Scientist: The target is a DUF3077 domain-containing protein from an unclassified Pseudomonas, possibly just one domain of it.

Target sequence: MFSINSAADTEALLVNAYETLIGAGGLTSDLAETTDGKLRSQLLAIGQLLGLAGLLVDRAMEQRCPT

Starting minibinder: HMSIKLVEIDEEILEKAEEKFDEIAEENGFDLSDPEDEIMAQLELSGNGETFYLLLMAVSFKDDPDKALYAVFLFDEDKNYLDKIYRVQ

A model of the two together, with the target as the first chain:
């Protein structure tokens, strides 16, 4: 079956997940700038993890949604 | 439409991720026996009939406060490990 819209829909959904994770990481890091102490360290770590999650989703997208 | 949710950590996923996290730590010379801080969270990515889980882990160390290990593990809906990415600080 030639459901090209389904493959494009999956790619668009994974791109949205990637963008959301990267954006959330940036917002978390921005919030850390106004925070001190252990909470700041935790927010910076969460930001790092969200960034890595985005990169991993991007790689998974290429493996599951080939052109 | 893809959704991203923070969900309760699944014990089976955690066990698999911890095994791989221990391997990463050993390969990079980290001692996990007495960590300073740990962060763990599980995300569910779902949409278009597909589901994935991400387990996020970070550990810092008492012997060097600038030292940390960050890792993210990807699982399919059946809890099979698919891939990982990590960063050593």
């Amino acid at each position: 079956m030639f459901s090209i819209n389904s493959a494009a829909d999956t790619e668009a959904l994974l791109v949205n997940a990637y963008e959301t994770l990267i954006g959330a990481g940036g917002l978390t890091s921005d919030l850390a700038e106004t925070t001190d102490g252990k909470l700041r360290s935790q927010l910076l770590a969460i930001g790092q993890l969200l960034g890595l999650a985005g990169l991993l989703v991007d790689r998974a997208m290429e493996q599951r949604c080939p052109t | 439409h893809m959704s991203i949710k923070l969900v309760e950590i699944d014990e089976e996923i955690l066990e698999k991720a911890e095994e791989k996290f221990d391997e990463i730590a050993e390969e990079n010379g980290f001692d996990l026996s007495d960590p300073e801080d740990e962060i763990m969270a599980q995300l569910e990515l779902s949409g278009n009939g597909e589901t994935f889980y991400l387990l996020l882990m970070a550990v810092s160390f008492k012997d060097d406060p600038d030292k940390a290990l960050y890792a993210v593990f990807l699982f399919d809906e059946d809890k099979n490990y698919l891939d990982k990415i990590y960063r050593v600080q």

All structures and outcomes here are computed predictions, not laboratory measurements.

The first candidate makes the binder edits N48D, L56F, A58V and I85V. N48 grazes target L13, binder L56 and A58 rest on target L49, and I85 lies against target L52, L55 and L56. How does it fare?

Colleague: It ranks far lower, with no reliable bound structure. Larger side chains may crowd target L49, but the edits can't be separated. The start remains the running best.

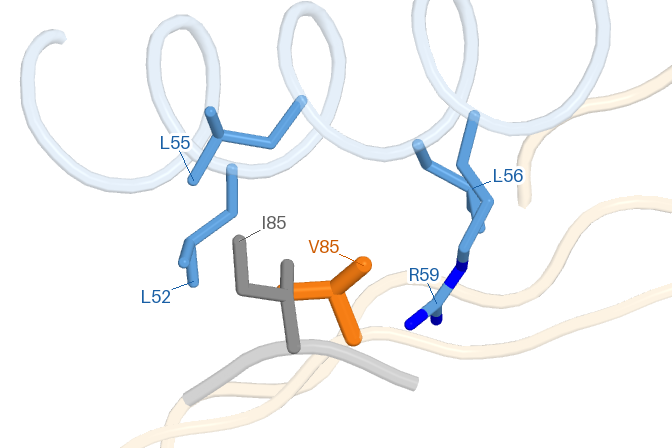
I85V beside target L52, L55, L56 and R59, with the old side chain gray, the new one orange and target residues blue. These views use one predicted model apiece and draw its polar contacts as dashes; only those that persist from model to model count as bonds in the text.

Scientist: What about K84E alone? The lysine makes a backbone hydrogen bond to target R59.

Colleague: Predicted affinity rises sharply, making this the running best. E84 keeps the same bond, so the contacts don't explain the gain. Plausibly, a negative charge suits the arginine's surroundings better than a positive one.

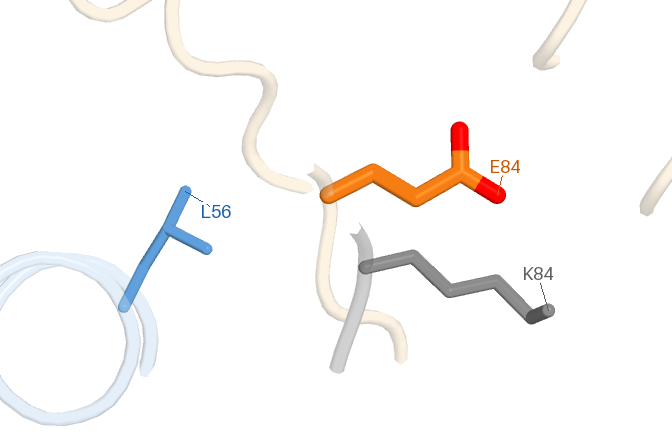
K84E with target L56.

Scientist: Next come L56Y, M57K and F73V. Binder L56 sits on target L49, which M57 only brushes, and F73 brushes target L56.

Colleague: They are predicted to impair binding severely, and the binder can't be placed with confidence. A bulky ring at 56 or a charge at 57 may fit poorly near that leucine, or losing F73 may unsettle the fold.

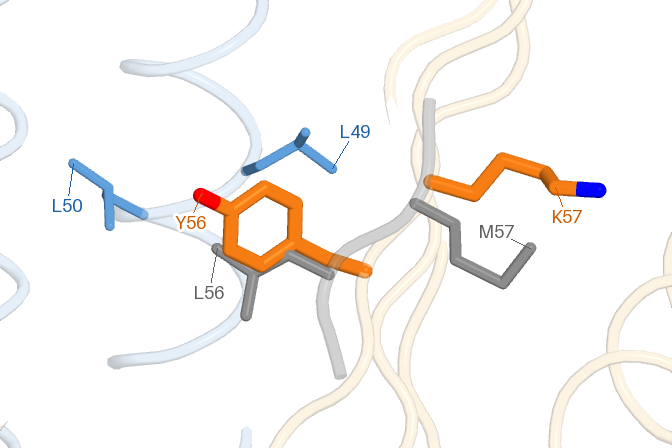
L56Y and M57K near target L49 and L50.

Scientist: And L45I, A58S, D78N and R87E? Binder L45 contacts target A17, and A58 contacts target L49. D78 has no lasting contact, while R87 hydrogen-bonds to target Q48 and leans on L52.

Colleague: This candidate ranks higher and becomes the running best, with all four edits carried forward. I45 reaches target L13 as well as A17, while S58 and E87 preserve the old contacts and N78 makes none. Isoleucine's branching may fit that nonpolar patch better, though no edit is isolated.

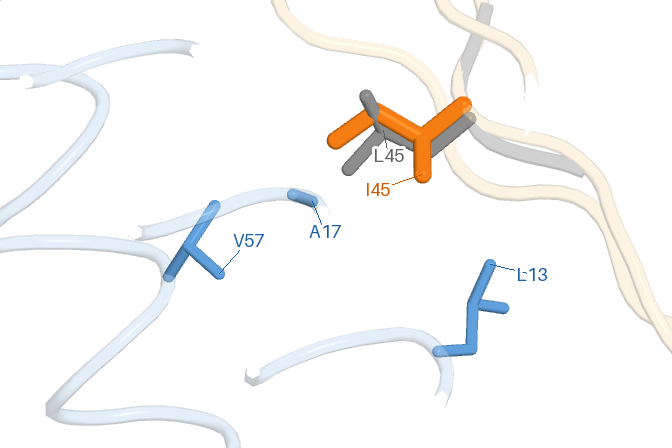
L45I with target L13, A17 and V57.

Scientist: Consider E50Q, L74V and E84G. Binder E50 now touches target N5, hydrogen-bonds to T10 and forms a salt bridge with R64. L74 rests on target L56, and E84 has its backbone bond to R59.

Colleague: Predicted affinity falls steeply. Q50 keeps T10 but loses N5 and the salt bridge, while V74 and G84 retain their contacts. Removing negative charges near the target's arginines may be costly, and glycine could also loosen the strand.

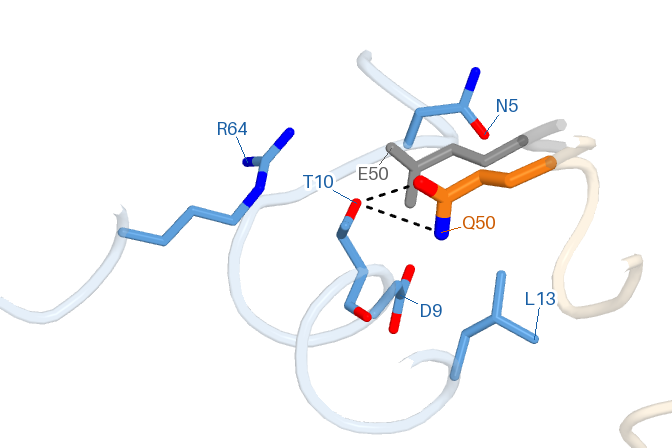
E50Q with target N5, T10 and R64.

Scientist: Another candidate combines E50Q with S58A, D83M and I85P. Besides E50's links to target N5, T10 and R64, S58 touches target L49, D83 touches target L56 and pairs with R59, and I85 covers target L52, L55 and L56.

Colleague: It ranks much lower. Q50 holds T10 and adds L13, A58 stays on L49, and M83 meets target L56, R59 and A60, but neither forms a salt bridge nor does P85 keep a steady contact. The hydrogen bonds from binder E84 and E87 vanish too, suggesting that proline distorts this strand. New packing by binder L54 and Y86 apparently can't compensate.

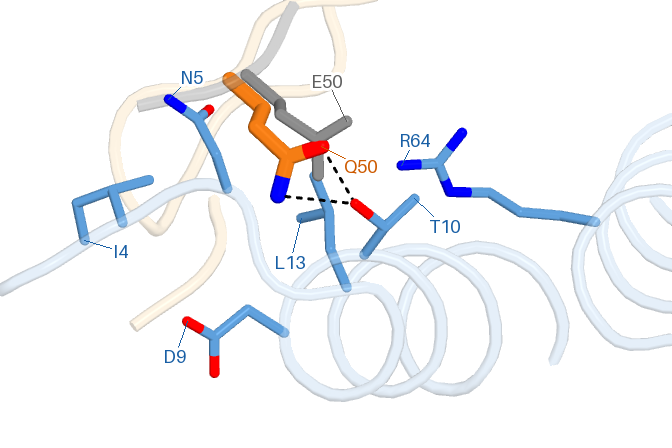
E50Q with target T10, L13 and R64.

Scientist: What does I45A do by itself? The isoleucine lies against target L13 and A17.

Colleague: It is predicted to be strongly deleterious. A45 has no lasting contact with the target. As the only edit, it suggests this position needs a nonpolar side chain long enough to reach the helix.

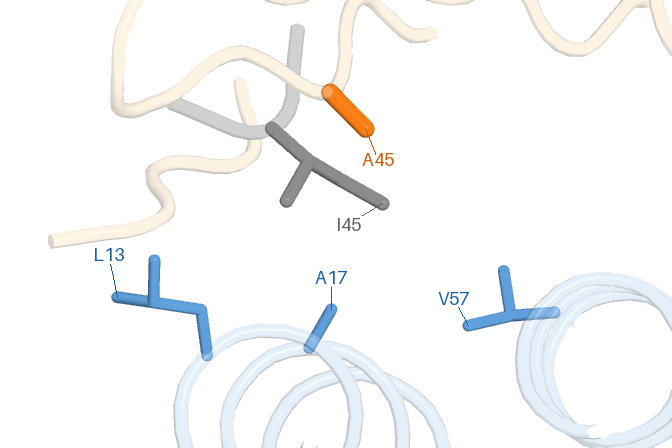
I45A with target L13, A17 and V57.

Scientist: How about G47A, E50N and D83E? Binder G47 skims target L13, E50 engages N5, T10 and R64, and D83 engages target L56 and R59.

Colleague: Predicted affinity falls a long way, despite some added contacts. A47 meets target L13 and L14, and E83 forms salt bridges with both R59 and R64. However, N50 hardly reaches T10, binder I45 leaves L13 and A17, and F52 leaves L13. The new methyl at 47 may push those larger side chains off the target.

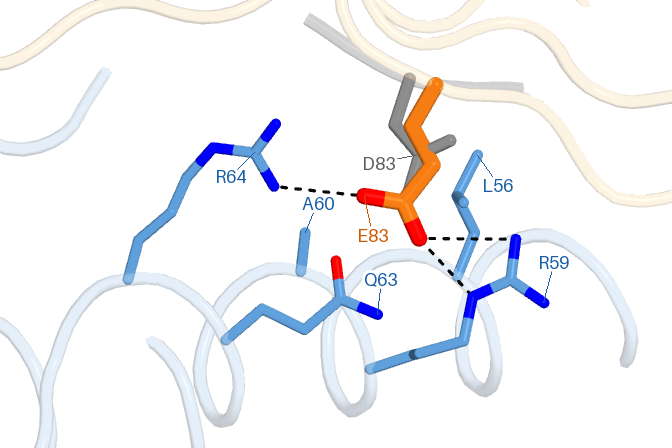
D83E with target L56, R59 and R64.

Scientist: Now take E50D, L56A, A71L and V72A. E50 has those same partners. Binder L56 contacts target L49, A71 grazes it, and V72 sits among target L49, L52, A53 and L56.

Colleague: The set is predicted to impair binding. D50 keeps the T10 bond but misses R64, perhaps because it is shorter. A56 still touches L49, L71 only skims L49 and L52, and A72 retains just L52. Binder L54 gains packing on target A53 and L56, but the hydrophobic center is probably less well filled.

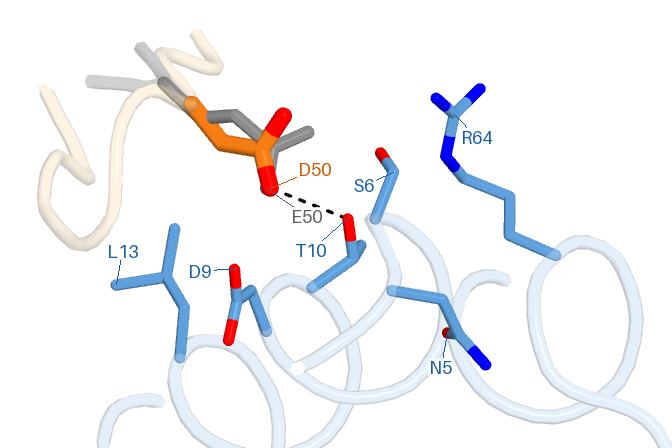
E50D with target N5, T10 and R64.

Scientist: What of D22E, in the binder's helix? D22 makes no steady contact with the target.

Colleague: It is predicted to be neutral, so the running best stands. E22 makes none either, and keeping the same charge away from the interface would be expected to matter little.

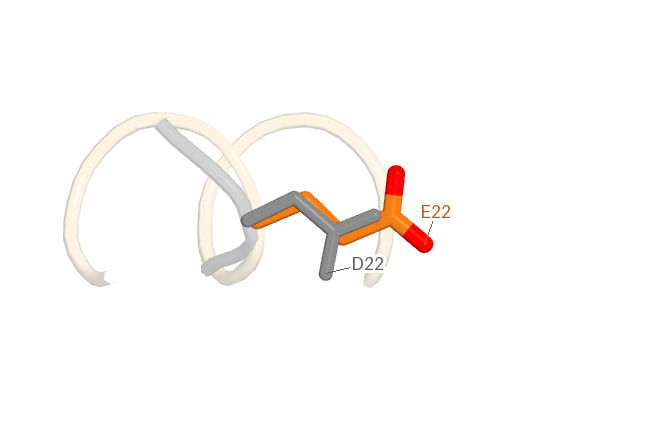
D22E, with no target residue close enough to show.

Scientist: Then there are N48S, L56I and L74M. Binder N48 now brushes target N5 and D9, binder L56 meets target L49, and L74 meets target L56.

Colleague: This ranks about level and isn't carried forward. S48 settles against D9, I56 keeps L49, and M74 adds target A60, while binder V72 loses L49. These positions seem to tolerate similar side chains, though gains and losses could be canceling.

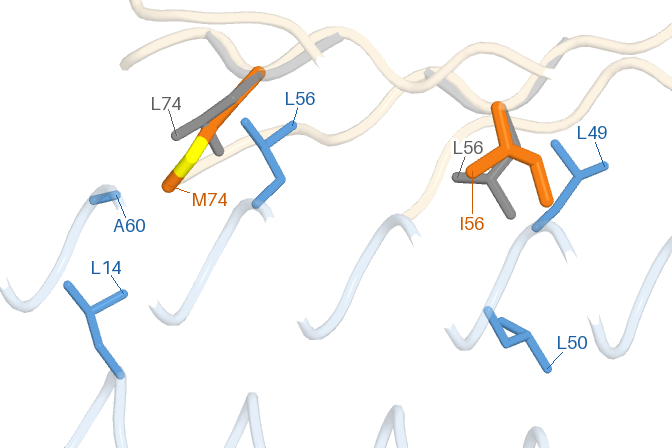
L74M and L56I with target L49, L56 and A60.

Scientist: What happens with I39S, G47S and E87D? Binder I39 covers target A45 and L49, G47 skims L13, and E87 hydrogen-bonds to Q48 and touches L52.

Colleague: Predicted affinity falls markedly. D87 preserves its contacts and S47 presses on L13, but S39 loses its hold, and binder F52 leaves target L14. A small polar residue probably can't replace I39, and a side chain at 47 may again disturb neighboring packing.

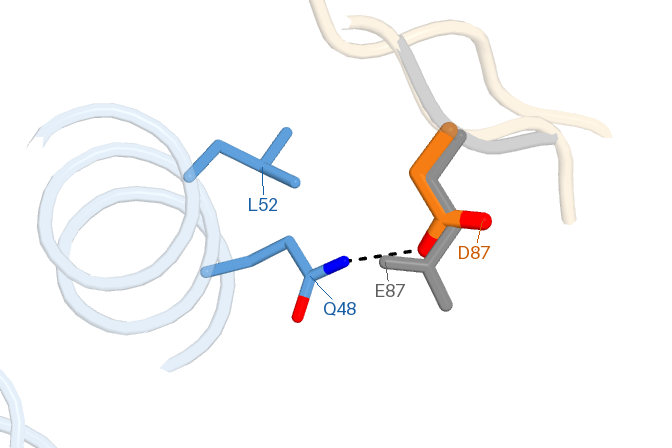
E87D with target Q48 and L52.

Scientist: And L54A, F73Y and E84D? Binder L54 lightly touches target L21, A53, L56 and V57. F73 grazes target L56, and E84 bonds through the backbone to R59.

Colleague: Together they are predicted to be highly deleterious. Y73 and D84 keep their contacts, but A54 has none that last, binder I45 loses target A17, and V72 loses L49. L54 may support the surrounding packing more than its light touch suggests, though the other edits could share the cost.

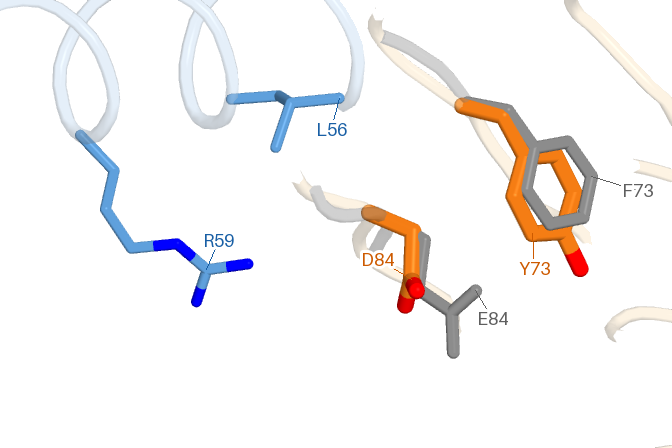
E84D and F73Y with target L56 and R59.

Scientist: Suppose the edits are L56I, Y70L and F73Q. Binder L56 rests on target L49, Y70 spans target A45, Q48 and L49, and F73 grazes target L56.

Colleague: That candidate ranks lower. I56 and Q73 touch the same residues as before, but L70 no longer reaches A45, and the hydrogen bond to target Q48 passes from binder E87 to Q89. L56I appeared in a neutral candidate, so losing one or both aromatic rings is the likelier cause.

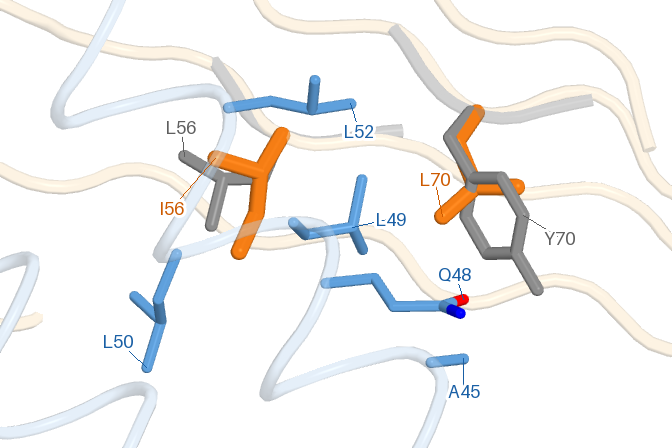
Y70L and L56I with target A45, Q48 and L49.

Scientist: How do H1S, I4L and Q89N compare? Binder I4 contacts target A17, T20 and L21, while H1 and Q89 have no steady partners.

Colleague: They are predicted to improve binding, and all three enter the running best. L4 keeps T20 and L21 but gives up A17, and S1 and N89 make no lasting contact. Leucine may sit more comfortably there, but the contacts don't account for the gain.

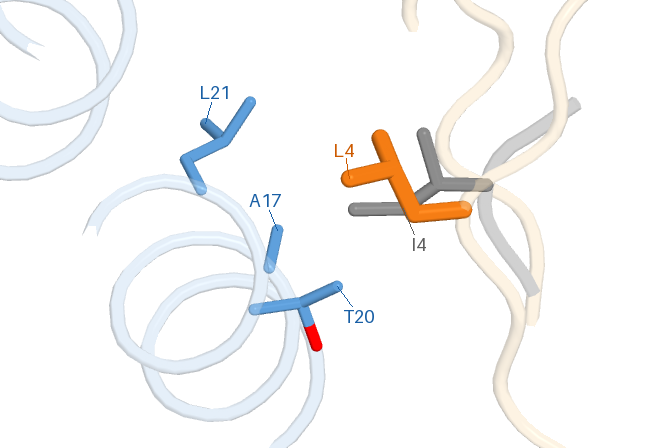
I4L with target A17, T20 and L21.

Scientist: Next are I45S, L56I, Y70V and E84K. Binder I45 contacts target L13 and A17, L56 contacts target L49, Y70 spans A45, Q48 and L49, and E84 bonds to R59.

Colleague: It ranks far lower, and no dependable complex emerges. Shrinking I45 and having lysine at 84 were each unfavorable in single-edit comparisons, so both probably contribute, perhaps along with the loss of Y70's ring.

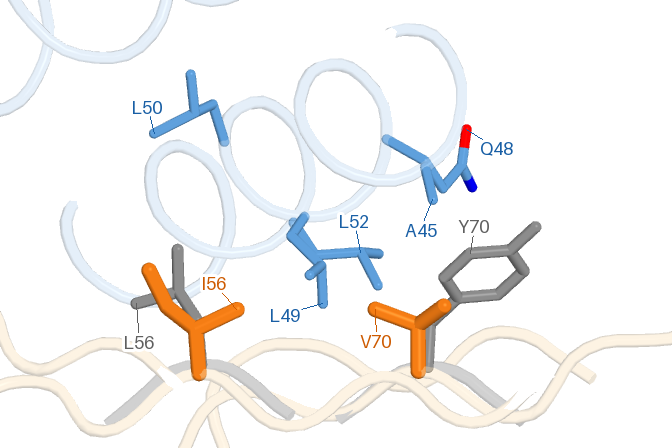
Y70V and L56I laid onto the earlier design's pose, with target A45, Q48 and L49.

Scientist: What about F52T alone? The phenylalanine lies against target L13, L14 and R64.

Colleague: Predicted affinity falls drastically, leaving no trustworthy bound arrangement. Threonine is probably too small and polar to replace a ring that covers the leucines and reaches the arginine.

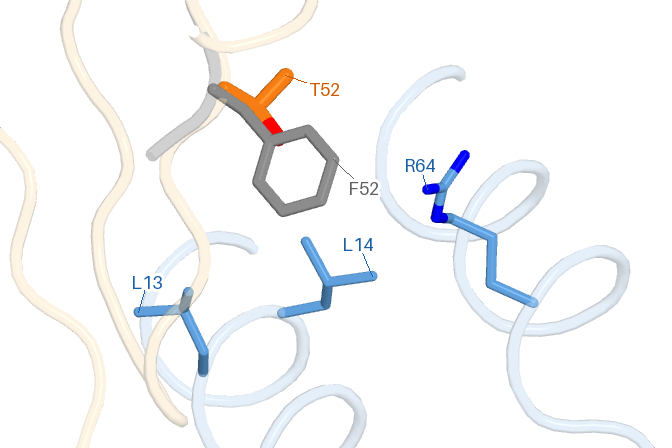
F52T laid onto the earlier design's pose, with target L13, L14 and R64.

Scientist: Which design is best overall?

Colleague: The one carrying H1S, I4L, L45I, A58S, D78N, K84E, R87E and Q89N. It ranks far higher than the start, and its interface is predicted with confidence.

Final sequence: SMSLKLVEIDEEILEKAEEKFDEIAEENGFDLSDPEDEIMAQLEISGNGETFYLLLMSVSFKDDPDKALYAVFLFDENKNYLDEIYEVN

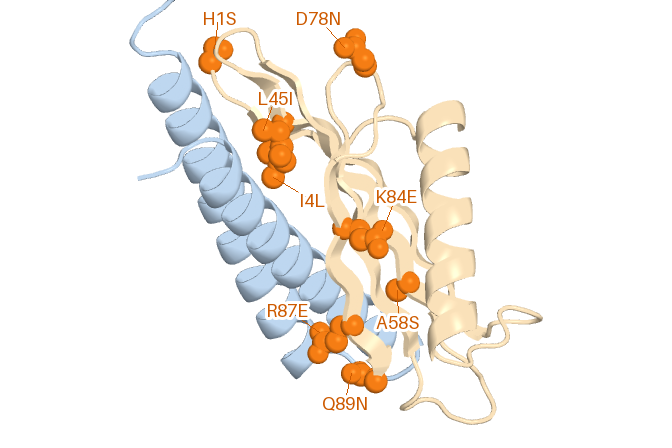
The final complex, with the target pale blue, the binder pale orange and side chains that differ from the start as orange spheres.

Scientist: So what does this target want from a binder?

Colleague: The predictions favor a largely hydrophobic sheet laid against its helices. Single edits support a large nonpolar residue at binder 45, over target L13 and A17, and a bulky ring at 52, over L13, L14 and R64. Combined edits suggest keeping I39, L54, Y70, V72 and I85 against the target's stretch from A45 to V57, with leucine or isoleucine at binder 56 and L4 against target T20 and L21.

Around that core, they favor acidic residues, most clearly glutamate over lysine at binder 84, near target R59. D83 pairs with that arginine, D37 with target K38, and E87 hydrogen-bonds to Q48. Every candidate replacing E50 ranks lower, though always with other edits, and in the final complex it bonds to T10 without the R64 salt bridge.

The predictions argue against shrinking the hydrophobic anchors and, less directly, against rings at binder 56, side chains at G47 and proline at 85. Added contacts appear to help little when existing packing is lost.